# Fitting a nanobody to a DUF2505 protein

How does a binder grip a surface where oily, polar and charged groups lie side by side? This site on a DUF2505 domain-containing protein from Micrococcales combines a helical face, rich in alanine and threonine, with a neighboring loop and strands. A binder must cover the nonpolar parts while finding partners for the polar groups it buries.

Target sequence: MHLTVEQTYPASVDDVAAMLADESFVRWRAERSTTAGTVEQADVDHAPDGAFTVVVRRTLPTDQIPAQVRPFVGERLEVRQAEAWEAPDGGAGRRVGTVALEITGTPVRLTGTVALEPTADGTLQVYRGEVKAAVPLFASFVEEAAAATVRTTLAAEEQAGRDWLAGTR

Starting nanobody (VHH): QVQLVESGGGLVRTGGSLRLSCAASGSVFGILEWKWYRQAPGLQREWIATIDFLGNTAYASSVEGRFTGSRENEETVYLYLNNLEPEDTAVYYCEVHVAGSEESYWGQGTQVTVSS

The two are predicted to dock like this:
Amino acid sequence: MHLTVEQTYPASVDDVAAMLADESFVRWRAERSTTAGTVEQADVDHAPDGAFTVVVRRTLPTDQIPAQVRPFVGERLEVRQAEAWEAPDGGAGRRVGTVALEITGTPVRLTGTVALEPTADGTLQVYRGEVKAAVPLFASFVEEAAAATVRTTLAAEEQAGRDWLAGTR
Amino acid sequence: QVQLVESGGGLVRTGGSLRLSCAASGSVFGILEWKWYRQAPGLQREWIATIDFLGNTAYASSVEGRFTGSRENEETVYLYLNNLEPEDTAVYYCEVHVAGSEESYWGQGTQVTVSS
């Protein structure tokens, strides 16, 4: 299942990238956007050339999971999200990276690309990925369920980023 | 098929609170997302909150910190409206997304009126 999510920020590409690379921001954003679970890890690693990586791990409750989905996710959902942002491209005014999301103990993965694009009003962040569930008979249902959670999480993360940039924490 | 009924609207003073509910009936299995919208007279419908099947939430900037959504079970979600302002006056709607369906299911709405 393919998905595209757009996020908008009222700041320059460089300022948005600096925010995304700030470990304090990443942890704060993860904690406020994880309303049904626990943030286990939120780390940022910087390279000298300005590339950076982000790792966020969350544990989500399984007590409200529909019966059709439970056989495929087990008793505990641990979600690992990793982003790898390339160094700044000195002339293009954009940033690019890759993203991977895994649900531990399940055959569910999201892989894709992420980019920051300058706009007239600031920055557009575009997330393009593919959700794959290697489960017999129910792949499309599990993929749709995972995509729904990803869209909700990214919407919460967009609002957190906007609040951070506005200084309202 | 899914049918939705919103309830809990009413008249409150500025600074007051309400709890809205959205109750689903019919084939409620496979509901992946619950969304709350509102529409003030003469304006376009505005998204305000999403609750997913895991209980994760997202809010529009206009309501964040004042409104809280929660999923009670597969059939019912709530929206807690706190610190209400006259600008929150609107008809509040819930909408659901069901796995495998391209169509959305909507309730008829519940009126919230905030007096100064």

Residues are numbered sequentially along each chain, without an antibody numbering scheme. All structures and effects on binding described here come from computation, not from experiment. Each variant is compared with the template, the best design up to that point.

## CDR2 and its neighboring loops

What happens when the binder takes Gly55 to Pro, Tyr59 to Lys and Gly100 to Asp together?

Prediction: The combination is computed to be favorable, and all three edits enter the template. Position 55 trades a backbone hydrogen bond to target Thr35 for packing against target Gln64. Asp100 keeps the backbone hydrogen bond to target Glu144 and adds a bond to target Ser140, although it brings two negative charges close. Lys59, like the tyrosine, only grazes target Gln159. Elsewhere, binder Asp52 and Asn56 gain hydrogen bonds to target Thr149 and Thr153, respectively. This variant cannot show which edit deserves the credit.

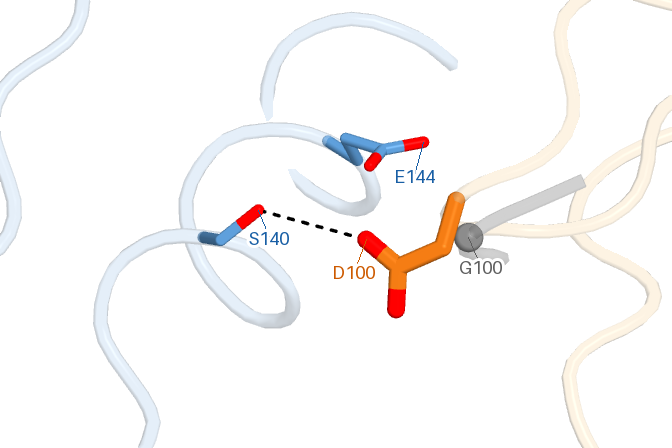
Gly100 to Asp near target Ser140 and Glu144, with the old residue in gray, the new in orange and target residues in blue. Only one of the repeated predictions is pictured each time, with dashes for its possible hydrogen bonds; a bond that most other predictions lack is treated as absent in the text.

How does the binder fare with Pro55 to Trp, Asn56 to Asp and Asp100 to Ser?

Prediction: These edits are predicted to impair binding severely, and the template stands. The variant cannot be placed reliably on the target, so its contacts are unknown. In the template, Pro55 rests against target Gln64, Asn56 touches target Thr152 and bonds to Thr153, and Asp100 bonds to target Ser140 and Glu144. Tryptophan's bulk or the loss of asparagine's donor group could be responsible, but the edits are not separated.

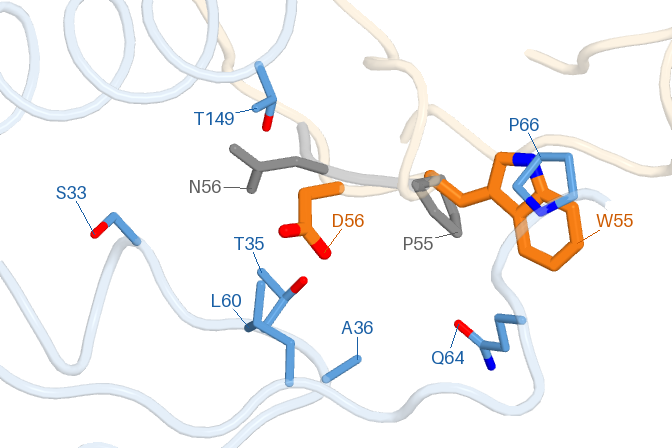
Asn56 to Asp and Pro55 to Trp laid onto the template's pose, with target residues including Thr35, Gln64 and Thr149.

What does Ala58 to Ile do in the binder's CDR2?

Prediction: It is predicted to be very harmful and is not kept. Ala58 fits against target Thr152, Ala155 and Ala156, whereas the isoleucine variant has no dependable bound structure. Small side chains let a binder approach a helix closely, so a branched one probably holds the surfaces apart.

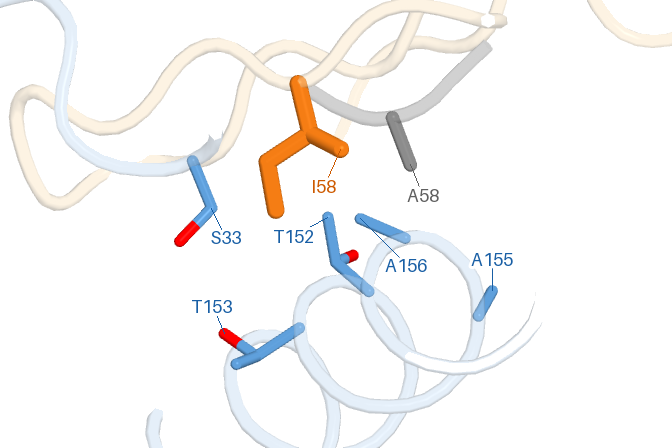
Ala58 to Ile beside target Thr152, Ala155 and Ala156.

What follows from Gly30 to Thr in the binder's CDR1?

Prediction: Binding is predicted to improve, and Thr30 joins the template. Glycine only brushes target Gln68, while threonine reaches the ring of target Phe141. Covering that nonpolar surface plausibly outweighs the accompanying loss of the hydrogen bond between binder Asp100 and target Ser140.

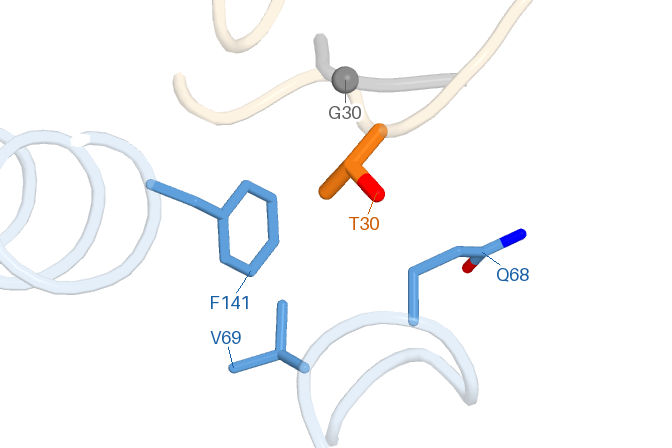
Gly30 to Thr with target Gln68, Val69 and Phe141.

What comes of combining Asp52 to Ile, Phe53 to Leu and Ala99 to Tyr in the binder?

Prediction: The set is computed to be strongly unfavorable, leaving the template unchanged. No trustworthy pose emerges. In the template, Asp52 bonds to target Thr149 and touches Thr152, Phe53 lies against target Pro66, Val69 and Ala145, and Ala99 meets target Phe141. Isoleucine cannot make that side-chain bond, leucine offers less surface than phenylalanine, and tyrosine needs more room than alanine. Any of these might contribute.

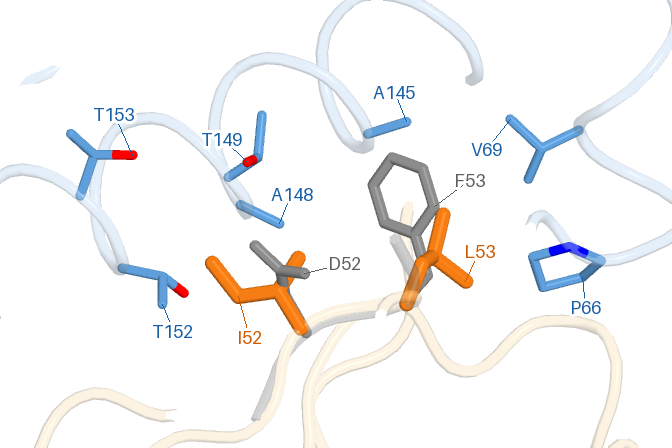
Phe53 to Leu and Asp52 to Ile laid onto the template's pose, with target residues including Pro66, Val69, Ala145 and Thr149.

What is the effect of Pro55 to Ala in the binder's CDR2?

Prediction: This edit is predicted to be harmful, so Pro55 stays. Both residues lie against target Gln64, and the contacts do not explain the difference. Proline's ring restricts the backbone and may hold the loop in a shape suited to the site.

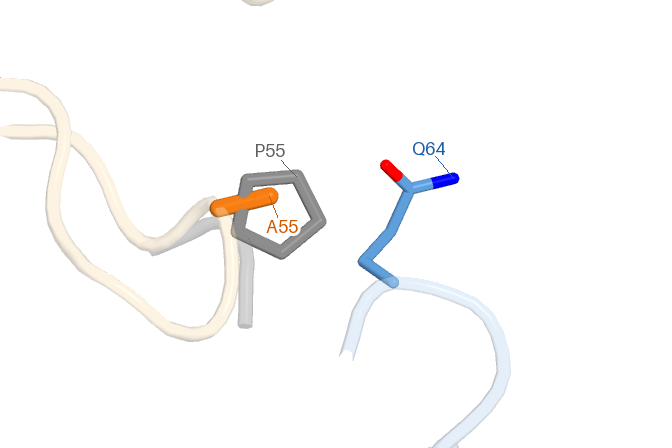
Pro55 to Ala beside target Gln64.

## The CDR3 loop

How does the binder respond to Ser104 to Gly?

Prediction: The edit is predicted to be harmless but brings no clear gain, and the template keeps serine. Neither residue makes a lasting contact with the target, which probably explains why the side chain matters little.

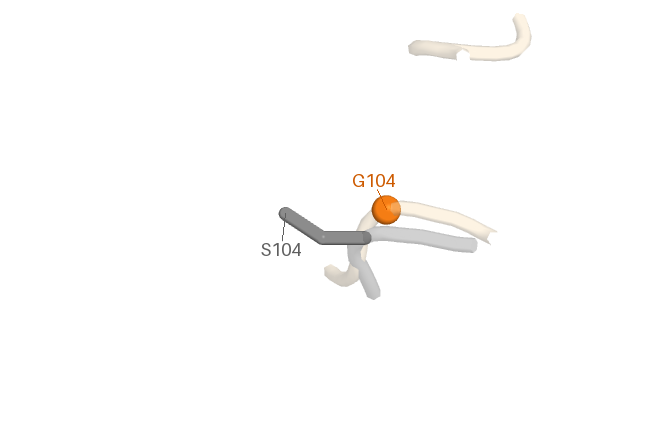
Ser104 to Gly, with no target residue near enough to be drawn.

What happens with Asp100 to Arg in the same loop?

Prediction: Arginine is computed to be highly unfavorable and is dropped. Asp100 makes a backbone hydrogen bond to target Glu144 while sitting near its like charge. A positive residue might seem a natural partner, yet the variant has no reliable placement. The long side chain may not fit where the backbone comes so close. Opposite charges alone do not guarantee a salt bridge.

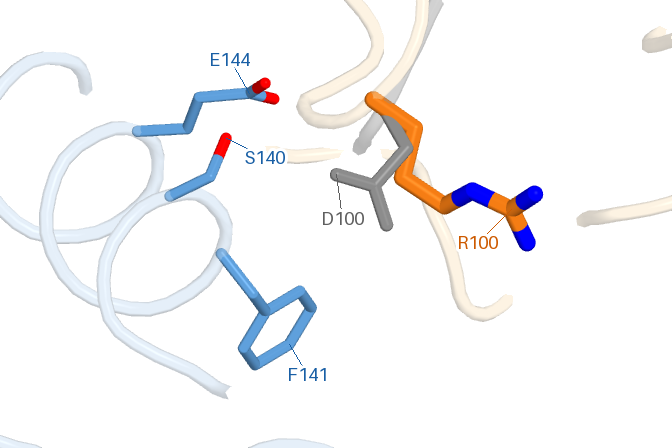
Asp100 to Arg laid onto the template's pose, with target Ser140, Phe141 and Glu144.

## Along CDR2

What does the binder edit Leu54 to Asp bring?

Prediction: It is predicted to impair binding greatly, and Leu54 remains. Leucine nestles against target Ile65 and Thr149, while the aspartate variant finds no convincing pose. The likely cost is twofold: nonpolar packing disappears, and a charge must shed water to enter a largely oily spot.

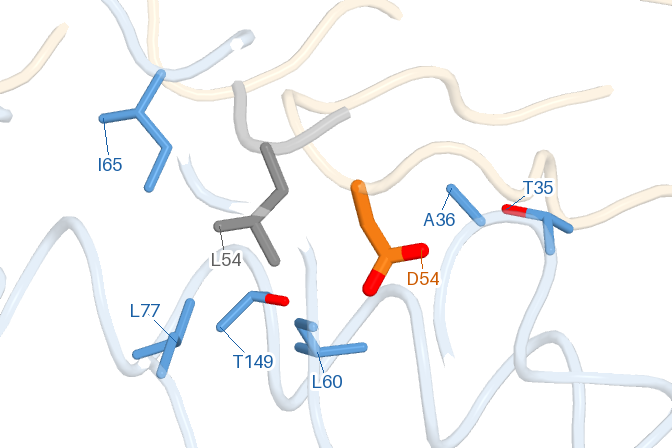
Leu54 to Asp laid onto the template's pose, with target residues including Leu60, Ile65, Leu77 and Thr149.

How does Lys59 to Arg affect the binder?

Prediction: The swap is computed to be about neutral, so lysine stays. Each residue makes only glancing contact with target Gln159. Both are long, flexible and positive, which may make them interchangeable at this edge of the interface.

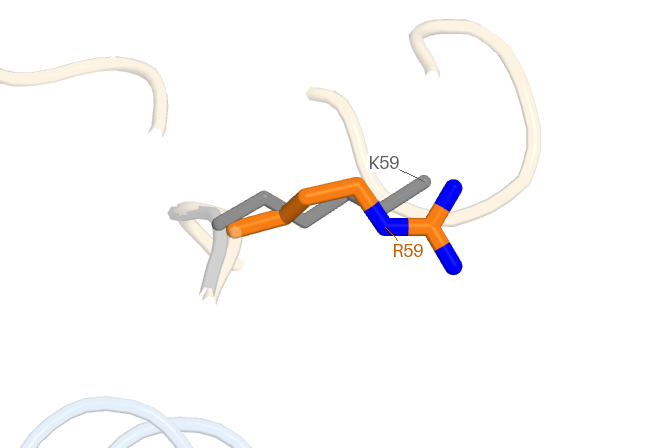
Lys59 to Arg, with no target residue close enough to appear.

How does Lys59 to Tyr affect the binder?

Prediction: Restoring the starting residue is predicted to be very harmful, and the template retains Lys59. Tyrosine also just skims target Gln159. Elsewhere, binder Phe29 gains contact with target Gln68, and binder Asn56 loses its packing against target Thr152. These shifts hardly explain so large an effect. Since lysine and arginine both serve, positive charge or flexibility may matter here, and Lys59 probably contributed to the earlier three-edit gain.

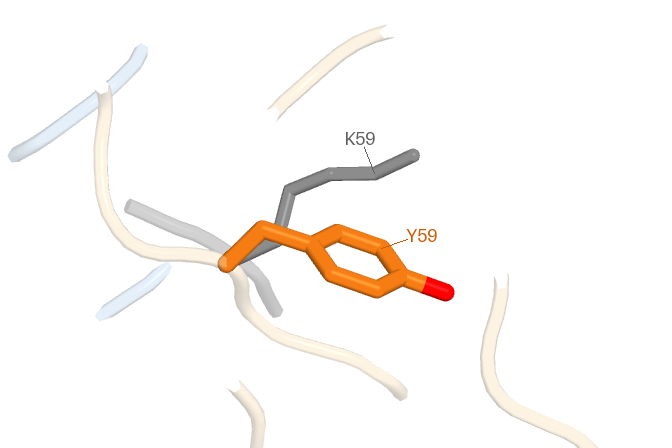
Lys59 to Tyr, with no target residue within drawing range.

## The loops facing the helical surface

What results from Glu33 to Ser in the binder's CDR1?

Prediction: Serine is predicted to be helpful and is carried into the template. Glu33 lies against target Ala148, whereas the serine has no steady contact. However, binder Asp52 gains a hydrogen bond to target Thr152. Removing a bulky acid may let Asp52 settle between the threonines, and may spare the cost of partly burying a charge. Giving up a contact can benefit the wider interface.

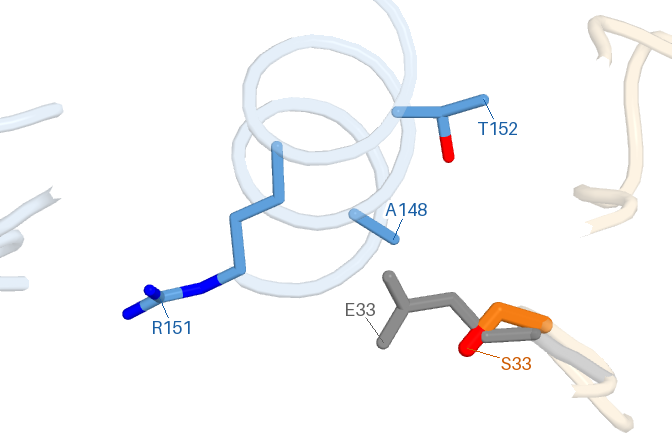
Glu33 to Ser with target Ala148, Arg151 and Thr152.

What results from Asp52 to Ser in the binder's CDR2?

Prediction: The edit is computed to be very unfavorable, so Asp52 is retained. Aspartate both touches and hydrogen-bonds to target Thr149 and Thr152, and with serine the complex cannot be modelled with confidence. Serine is polar too, but its single, shorter-reaching oxygen probably cannot serve both hydroxyls.

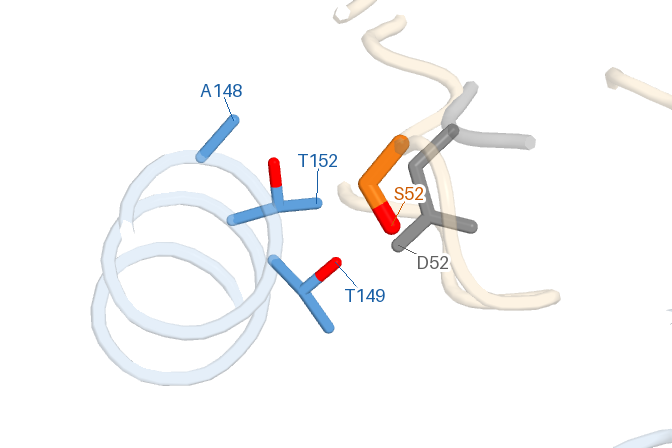
Asp52 to Ser beside target Ala148, Thr149 and Thr152.

How does the binder fare with Thr30 to Leu, Thr57 to Ile and Ala58 to Met?

Prediction: Together they are predicted to impair binding sharply, and none is kept. Leu30 still meets target Phe141 but exchanges Gln68 for Pro66. Ile57 keeps only a faint touch on target Thr35, and Met58 still contacts target Ala155 and Ala156.

Binder Phe29 gains contacts with target Gln68 and Phe141, but binder Trp47 loses target Ala155 and Gln159, and Asp52 loses its bond to target Thr149. The larger side chains may lever the binder away from the helix. That would fit the result for Ile58, although no edit is isolated here.

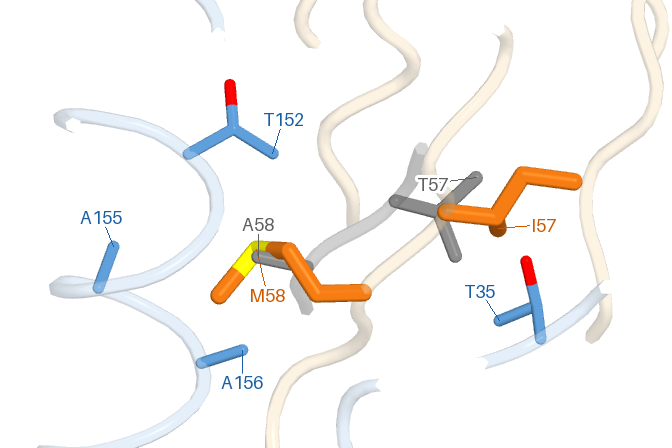
Ala58 to Met and Thr57 to Ile with target Thr35, Thr152, Ala155 and Ala156.

What happens when the binder takes Thr30 to Gly, Lys59 to Tyr and Asp100 to Gly?

Prediction: These returns to starting residues are predicted to be highly harmful, and the template holds. No reliable pose remains. Gly30 lacks the side chain that meets target Gln68 and Phe141, and Tyr59 is already computed to be unfavorable alone. The part played by Gly100, which bonds to target Glu144 through its backbone in the starting design, cannot be separated out.

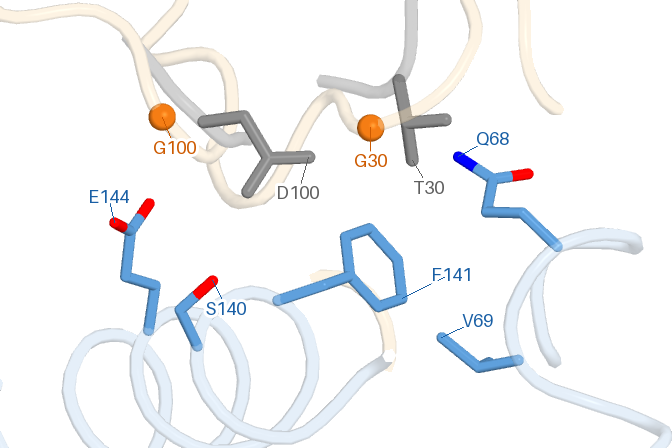
Asp100 to Gly and Thr30 to Gly with target Gln68, Val69, Ser140, Phe141 and Glu144.

## What this target wants

The best design overall carries Gly30 to Thr, Glu33 to Ser, Gly55 to Pro, Tyr59 to Lys and Gly100 to Asp. It is predicted to bind far better than the starting nanobody, with a confidently modelled interface.

Final sequence: QVQLVESGGGLVRTGGSLRLSCAASGSVFTILSWKWYRQAPGLQREWIATIDFLPNTAKASSVEGRFTGSRENEETVYLYLNNLEPEDTAVYYCEVHVADSEESYWGQGTQVTVSS

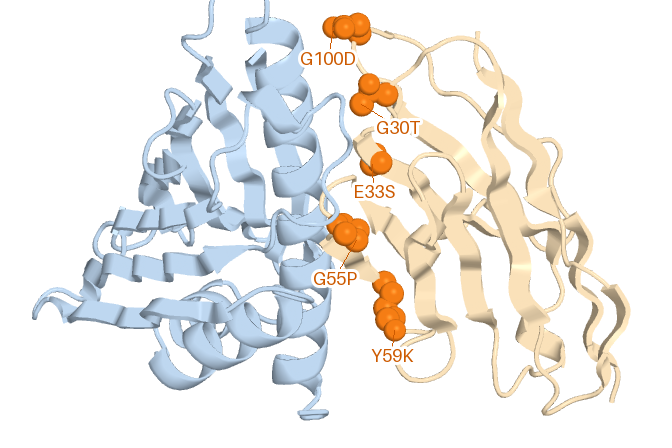
The final complex, with the target in pale blue, the binder in pale orange and side chains that differ from the start as orange spheres.

The predictions favor an interface centered on CDR2. Binder Asp52 and Asn56 supply hydrogen bonds to target Thr149, Thr152 and Thr153. Nonpolar Phe53 and Leu54 bridge the helix and the target loop around Ile65 and Pro66, with rigid Pro55 against target Gln64. Small Ala58 suits the close approach to target Ala155 and Ala156.

Around this core, the predictions favor binder Thr30 against target Phe141, a small serine at binder position 33, and lysine or arginine at 59. Binder Asp100 holds target Glu144 through its backbone, though its own benefit is never isolated. Framework residues Trp47, Ser61, Arg71 and Glu74 add contacts that no variant tests directly.

In the binder, the predictions argue against shortening Asp52, putting an acid at 54, adding bulk at 58, and placing tyrosine at 59 or arginine at 100. They favor a close fit with well-placed hydrogen bonds over simply adding nonpolar surface or opposite charge.